The binder covers a surface of the bacterial ribonuclease VapC where helices and loops meet. It includes a cluster of acidic side chains, a small hydrophobic patch on a helix, and several arginines. The binder is a nanobody, with three variable loops called CDR1, CDR2 and CDR3.

Target sequence: MSHCVLDCSAALSWVLPGESDAATDALLDTVAAAGAVAPALWPFEVANVLLMAERRGRIMPAERQQALVLLGELQIHIDGQAVARAWTDTLALAQVHRLTVYDASYLELAVRLGLPLASRDMELRSAASACGVSLSI

Starting nanobody: EVKLVESGGGLVQPGGSLRLSCAASGFTFGNYYMGWYRQTPGKQRDLVADITTRGGPLYGDSVKGRFTISRDNTKNTVYLQMNSLKPEDTAVYYCAAIFLRSLEVDYWGQGTQVTVSS

In silico complex, binder last:
């Protein structure tokens, strides 16, 4: 059973310099032990953020590769049903909570699976709290 | 409407100090990396410093050890403390807001002139 729905921002706190704290370190320990779930968008977001961090000089290419190795060792399961809900449940949540549809895909997954949503994005965290699926990190 | 309003620029002698401020409104400040770029006439804007949402700074090589970036998320403000200023630091300094996933700066300020001269 996965511990949470894992947002890109939460996962990147483990691998980008200056992003971690005690709460995100504790989350890493829990996800390493119990796993997490994410929508199909998640791996593309991770790759993009790491690439942009490298292009801006915040990390070196070796650090990008090391980050991907660390994240690849975690049990992060990609949910297969999120795509089918993009124009229905996910779109509705984006409208109600004033999120992008991309961010709403994480919220929809958390609500559908009854799992807390781990995110550092303040707007997504607010929506998750309104839906009763927030995780303090 | 998004606004980034710089202040604190001016004329200073070499070796002097200035503190730039940038007041932000119209977006969720805590979700954005904030930064300072500078531009001389005819050149592209160069990164001076940026700072993550959690306070992790990154500096351009020419300013390391002399400049300090900081942010106050309760006041929606980013600061650049500039010490040991050199004539080469003369430029227009722009505040920038960058969302984590963005390919480029999402919002720019109007710029503030810093002039370092005898």

Residues are numbered sequentially along each chain, not by an antibody scheme. The structures and binding effects, however plausible, are computed rather than measured. Each mutant is made from the best design so far, the working design, and compared with it.

## Mutant 1: G56S and F99R

Swapping in G56S and F99R is predicted to make the nanobody a stronger binder. In CDR2, Ser56 keeps glycine's backbone hydrogen bond to target Arg58. In CDR3, Phe99 grazes target Asp121, whereas Arg99 grazes target Asp103. A positive charge may suit these acidic surroundings, though neither edit can be credited alone. Elsewhere, binder Tyr37 and Thr53 gain hydrogen bonds to target Arg56 and Arg120, respectively. Both edits are kept.

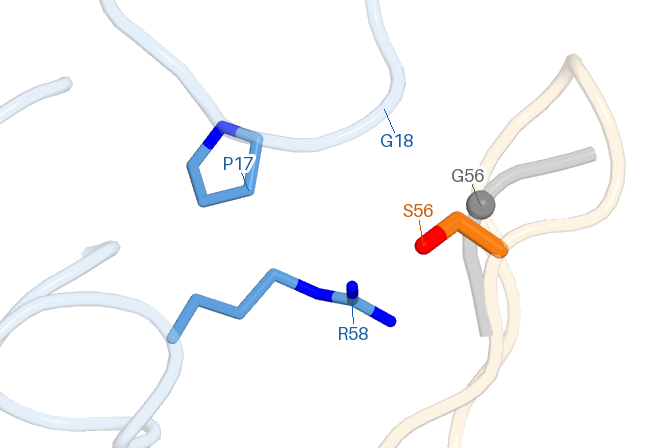
G56S near target Pro17, Gly18 and Arg58, with the old side chain gray, the new one orange and target residues blue. Only one of the repeated predictions is pictured each time, with dashes for its possible hydrogen bonds; some don't hold up in repeat predictions, and the text doesn't count them.

## Mutant 2: R101K

The binder with R101K is predicted to outbind the working design by a wide margin. Arg101 in CDR3 forms salt bridges with target Asp7, Glu45 and Asp103. Lysine gives up the Glu45 bridge, keeps the other two, and adds packing against target Asp7, Cys8 and Ser9. Its compact charged tip probably fits this acidic site better than arginine's broad, flat one. Lys101 is carried forward.

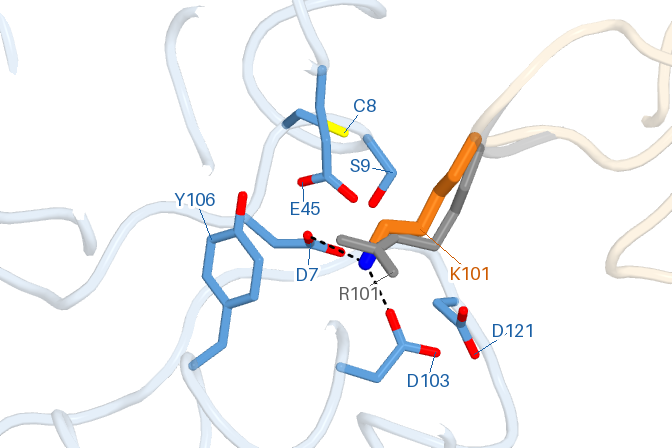
R101K among target Asp7, Cys8, Ser9, Glu45, Asp103 and Asp121.

## Mutant 3: L58N

Variant L58N is modelled as equivalent to the working design. Leu58 in CDR2 rests against target Gly57 and Arg58. Asparagine keeps the Arg58 contact and hydrogen-bonds to the backbone of target Arg56, apparently an even trade of packing for polar contact. The working design is unchanged.

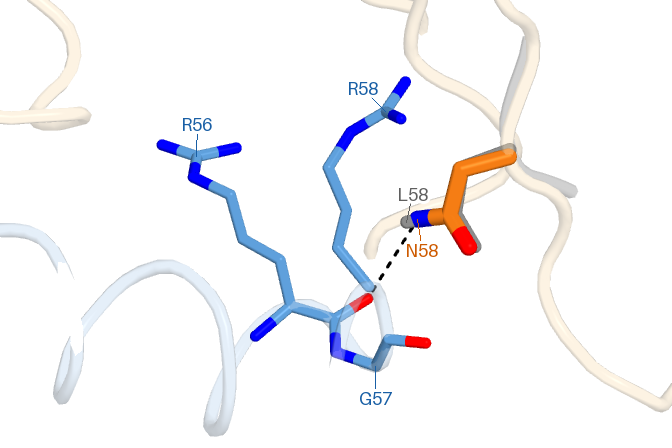
L58N beside target Arg56, Gly57 and Arg58.

## Mutant 4: S102F and L103F

Introducing S102F and L103F is expected to leave a much weaker binder. In CDR3, Phe103 meets the same target residues as leucine (Val49, Met52, Ala53 and Arg56), while position 102 still only skims the surface. Binder Ile98 loses its contact with target Arg56. The two rings may crowd the helix and shift the binder, but either could be responsible. Both edits are dropped.

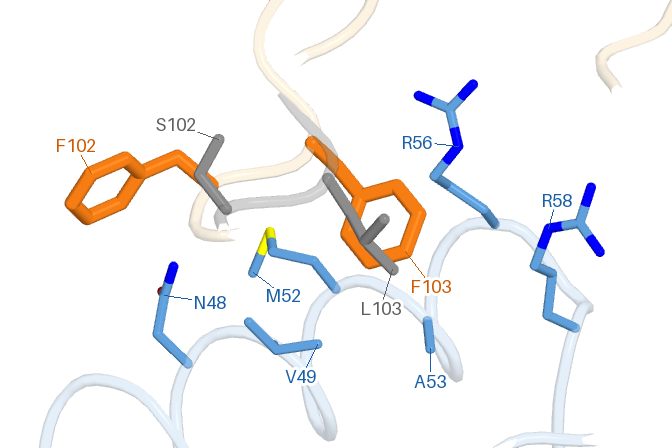
S102F and L103F facing target Asn48, Val49, Met52, Ala53 and Arg56.

## Mutant 5: L100F

With L100F, the binder outbinds the working design in the prediction. Leu100 in CDR3 hardly reaches the target, but phenylalanine lies against target Ser9, Arg120 and Asp121. Binder Lys101 also gains a salt bridge to that aspartate. The ring seems to fill space that leucine leaves open, and it stays.

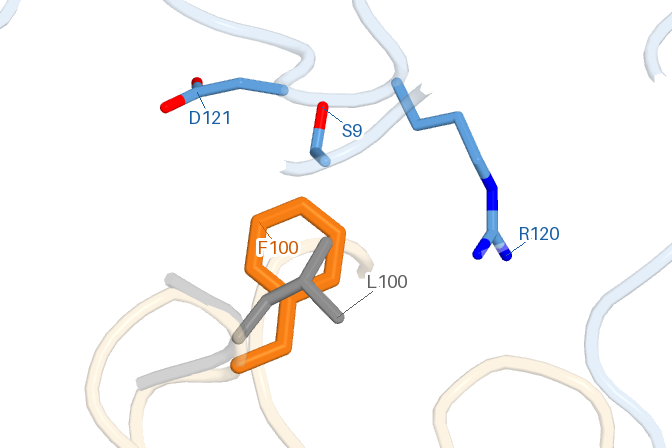
L100F with target Ser9, Arg120 and Asp121.

## Mutant 6: S56G

Variant S56G has about the same computed binding as the working design. Both residues hydrogen-bond to target Arg58 through the CDR2 backbone, which probably explains why the side chain matters little. Ser56 remains.

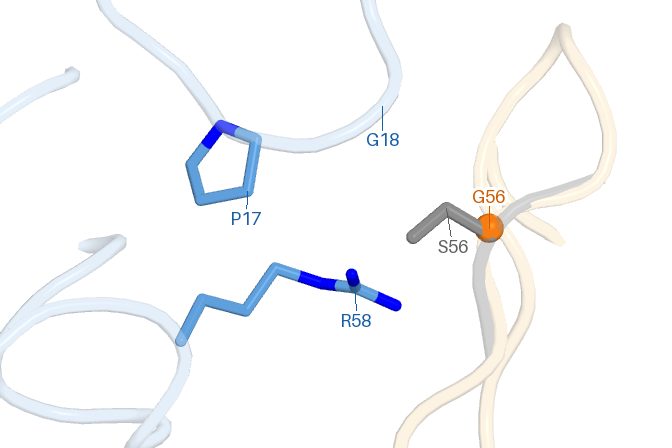
S56G near target Pro17, Gly18 and Arg58.

## Mutant 7: D50Y and I98R

Swapping in D50Y and I98R greatly weakens predicted binding. Asp50 in CDR2 forms salt bridges with target Arg56 and Arg58, and Ile98 in CDR3 leans on that same Arg56. The mutant cannot be placed reliably, so its contacts are unknown. Removing an acid and adding a positive charge beside two arginines is plausibly unfavorable. Neither edit is kept.

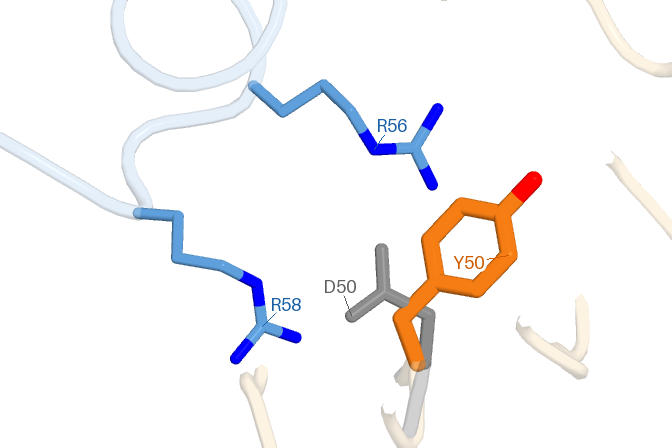
D50Y, laid onto the earlier design's pose, with target Arg56 and Arg58.

## Mutant 8: T52S

The binder with T52S is predicted to match the working design. Thr52 in CDR2 sits against target Glu19 and Arg58. Serine, one methyl group smaller, exchanges that packing for a hydrogen bond to Glu19, and the effects appear to cancel. The working design is unchanged.

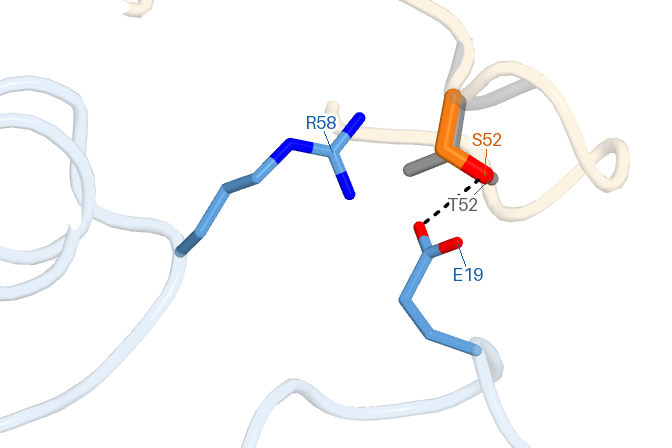
T52S beside target Glu19 and Arg58.

## Mutant 9: V105P

Variant V105P is modelled as a severely compromised binder. Neither valine nor proline at this CDR3 position touches the target consistently, so direct contacts do not explain the result. Proline restricts the backbone and may reshape the loop, which would fit the loss of hydrogen bonds from binder Tyr37 and Thr53 elsewhere. Val105 stays.

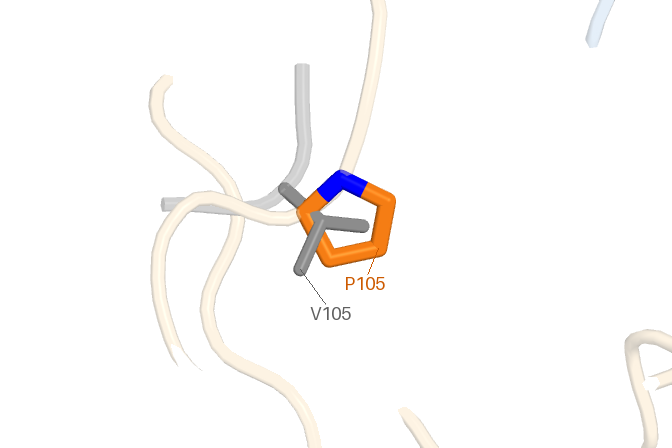
V105P, with no target residue close enough to be drawn.

## Mutant 10: N31S

Introducing N31S is expected to leave a far weaker binder. Asn31 in CDR1 hydrogen-bonds to target Asp121 and the backbone of Met122. Serine merely brushes Met122, and binder Thr28 also loses its hold on target Glu123. Serine is probably too short to replace an amide that serves two partners. Asn31 is retained.

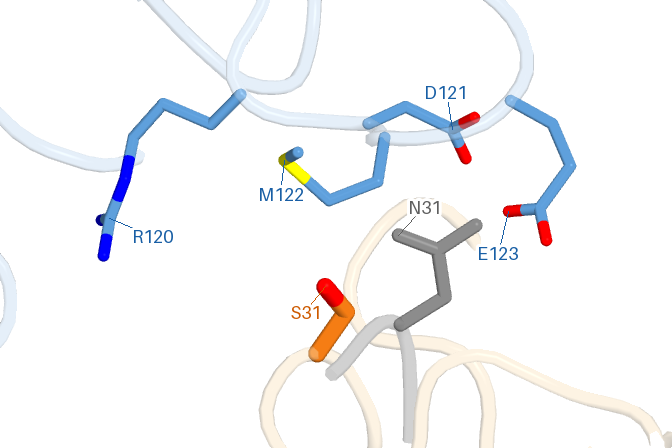
N31S near target Arg120, Asp121, Met122 and Glu123.

## Mutant 11: R54W

The binder with R54W falls far below the working design in predicted binding. Arg54 in CDR2 forms a salt bridge with target Asp21 and a hydrogen bond to the backbone of Glu19, although it lies near the like charge of target Arg120. Tryptophan still contacts Glu19 and Arg120 but makes neither polar bond. A bulky ring seems poorly suited to this polar loop, and the edit is discarded.

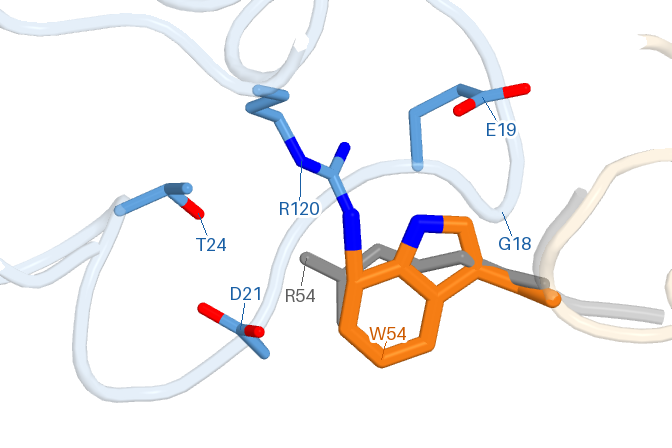
R54W among target Gly18, Glu19, Asp21 and Arg120.

## Mutant 12: T28D and P57N

The variant with T28D and P57N is computed to bind much more weakly. Thr28 in CDR1 contacts target Met122 and hydrogen-bonds to Glu123. Aspartate keeps only the Met122 contact, and binder Asn31 loses both its hydrogen bonds. In CDR2, position 57 grazes target Arg58 before and after. Repulsion from target Glu123 is a likely cause, though losing the rigid proline may also contribute. Both edits are dropped.

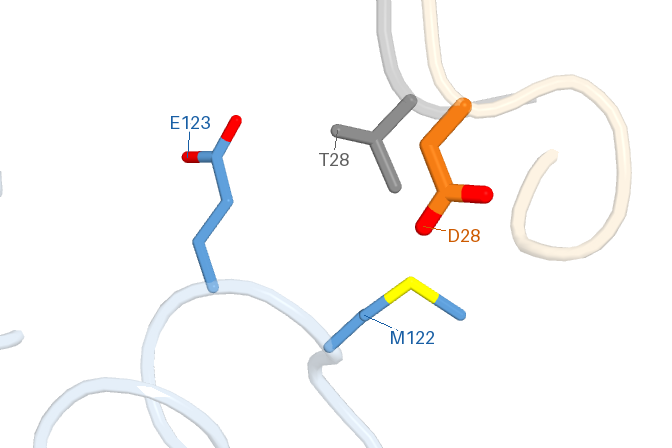
T28D beside target Met122 and Glu123.

## Mutant 13: R54N and S56K

Swapping in R54N and S56K is predicted to leave an equally good binder. In CDR2, Asn54 loses arginine's contacts but hydrogen-bonds to the backbone of target Gly18. Lys56 keeps the backbone bond to target Arg58 and adds packing against Pro17. The salt bridge to target Asp21 thus appears replaceable, at least with this pair of edits. Neither is adopted.

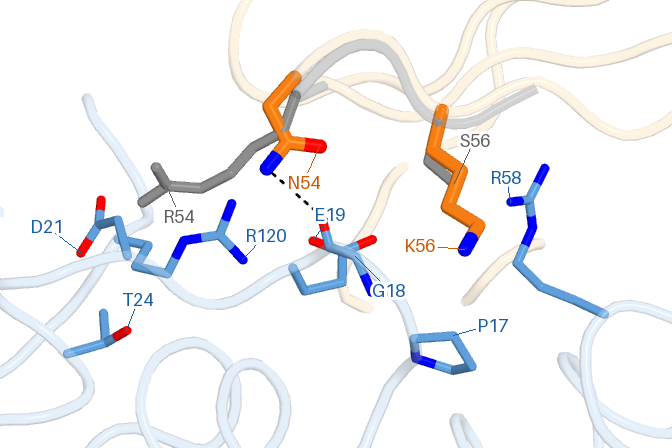
R54N and S56K with target Pro17, Gly18, Glu19, Asp21 and Arg58.

## Mutant 14: Y33D and T53N

The binder with Y33D and T53N is expected to underperform the working design badly. Tyr33 in CDR1 hydrogen-bonds to target Glu19 and lies against Arg58, while Thr53 in CDR2 hydrogen-bonds to target Arg120. Their replacements make only glancing contacts. Aspartate lacks tyrosine's reach and may repel Glu19, but the two edits' effects cannot be separated. Neither is kept.

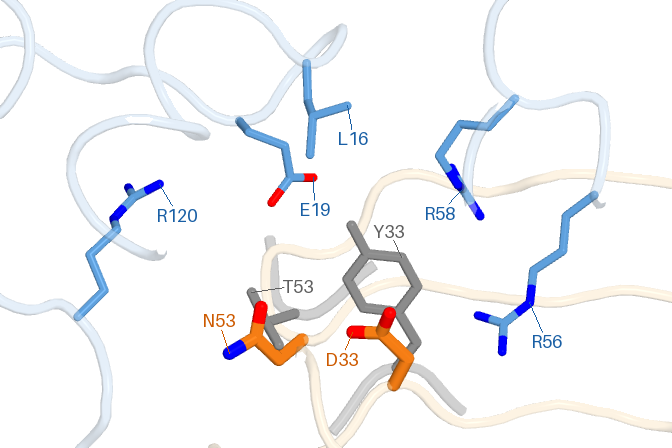
Y33D and T53N near target Glu19, Arg56, Arg58 and Arg120.

## Mutant 15: T52S and L58N

The variant with T52S and L58N is modelled as an improved binder. Both CDR2 positions trade some packing for a hydrogen bond, Ser52 to target Glu19 and Asn58 to the backbone of target Arg56. Each edit alone makes the same bond without a clear benefit. Two small gains may add up, though the contacts reveal no cooperation between them. Both join the working design.

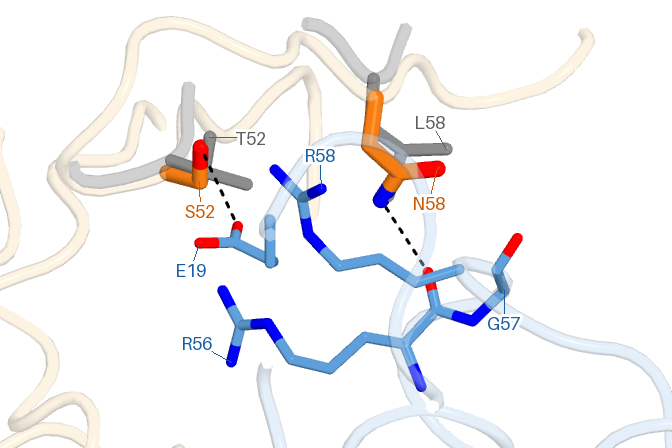
T52S and L58N facing target Glu19, Arg56, Gly57 and Arg58.

## Mutant 16: S52V

Introducing S52V is predicted to leave a much weaker binder. Valine loses serine's hydrogen bond to target Glu19 and only skims target Gly18, Glu19 and Arg58. Threonine has a similar shape and is tolerated in earlier designs, so the missing hydroxyl beside charged residues is a likelier cause than size. Ser52 stays.

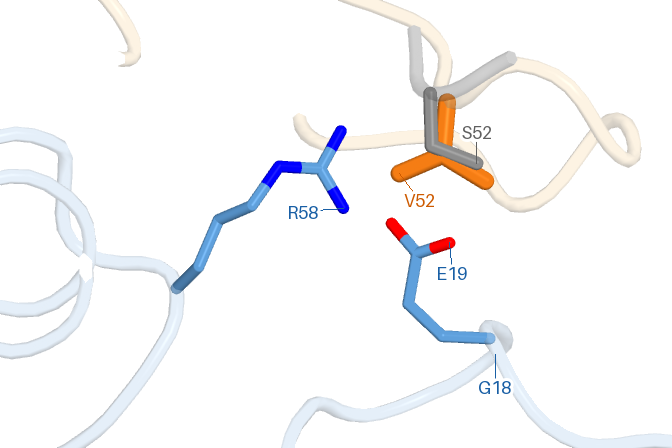
S52V near target Gly18, Glu19 and Arg58.

## What this target wants

The best design is mutant 15, which carries T52S, G56S, L58N, F99R, L100F and R101K. It is predicted to bind far better than the starting nanobody, with a confidently modelled interface.

Final sequence: EVKLVESGGGLVQPGGSLRLSCAASGFTFGNYYMGWYRQTPGKQRDLVADISTRGSPNYGDSVKGRFTISRDNTKNTVYLQMNSLKPEDTAVYYCAAIRFKSLEVDYWGQGTQVTVSS

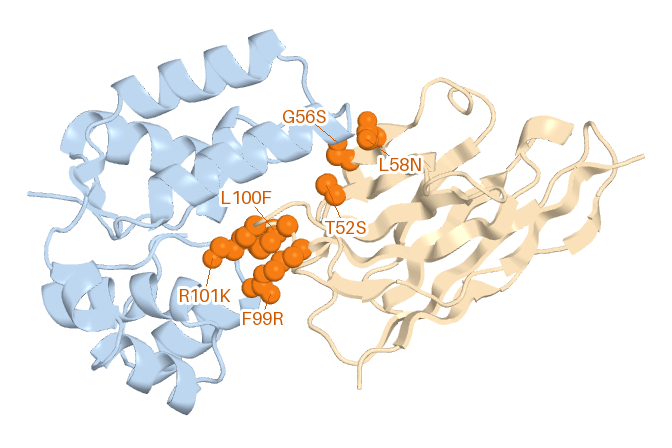
The whole final complex, with the target pale blue, the binder pale orange and side chains that differ from the start as orange spheres.

In CDR3, the predictions favor lysine at 101 for target Asp7, Asp103 and Asp121, an aromatic ring at 100, and leucine at 103 on the hydrophobic patch. In CDR1, they favor hydrogen-bonding side chains: Thr28 and Asn31 along target residues 121 to 123, and Tyr33 at target Glu19. In CDR2, they favor an acid at 50 facing target Arg56 and Arg58, serine at 52 together with asparagine at 58, and a polar residue at 54. Binder position 56 binds through its backbone and is more forgiving.

The predictions argue against shortening binder Asn31, and against valine at 52, tryptophan at 54 or proline at 105. On the less certain evidence of paired edits, they also disfavor acids at 28 or 33, phenylalanines at both 102 and 103, and losing the acid at 50 while adding a positive charge at 98.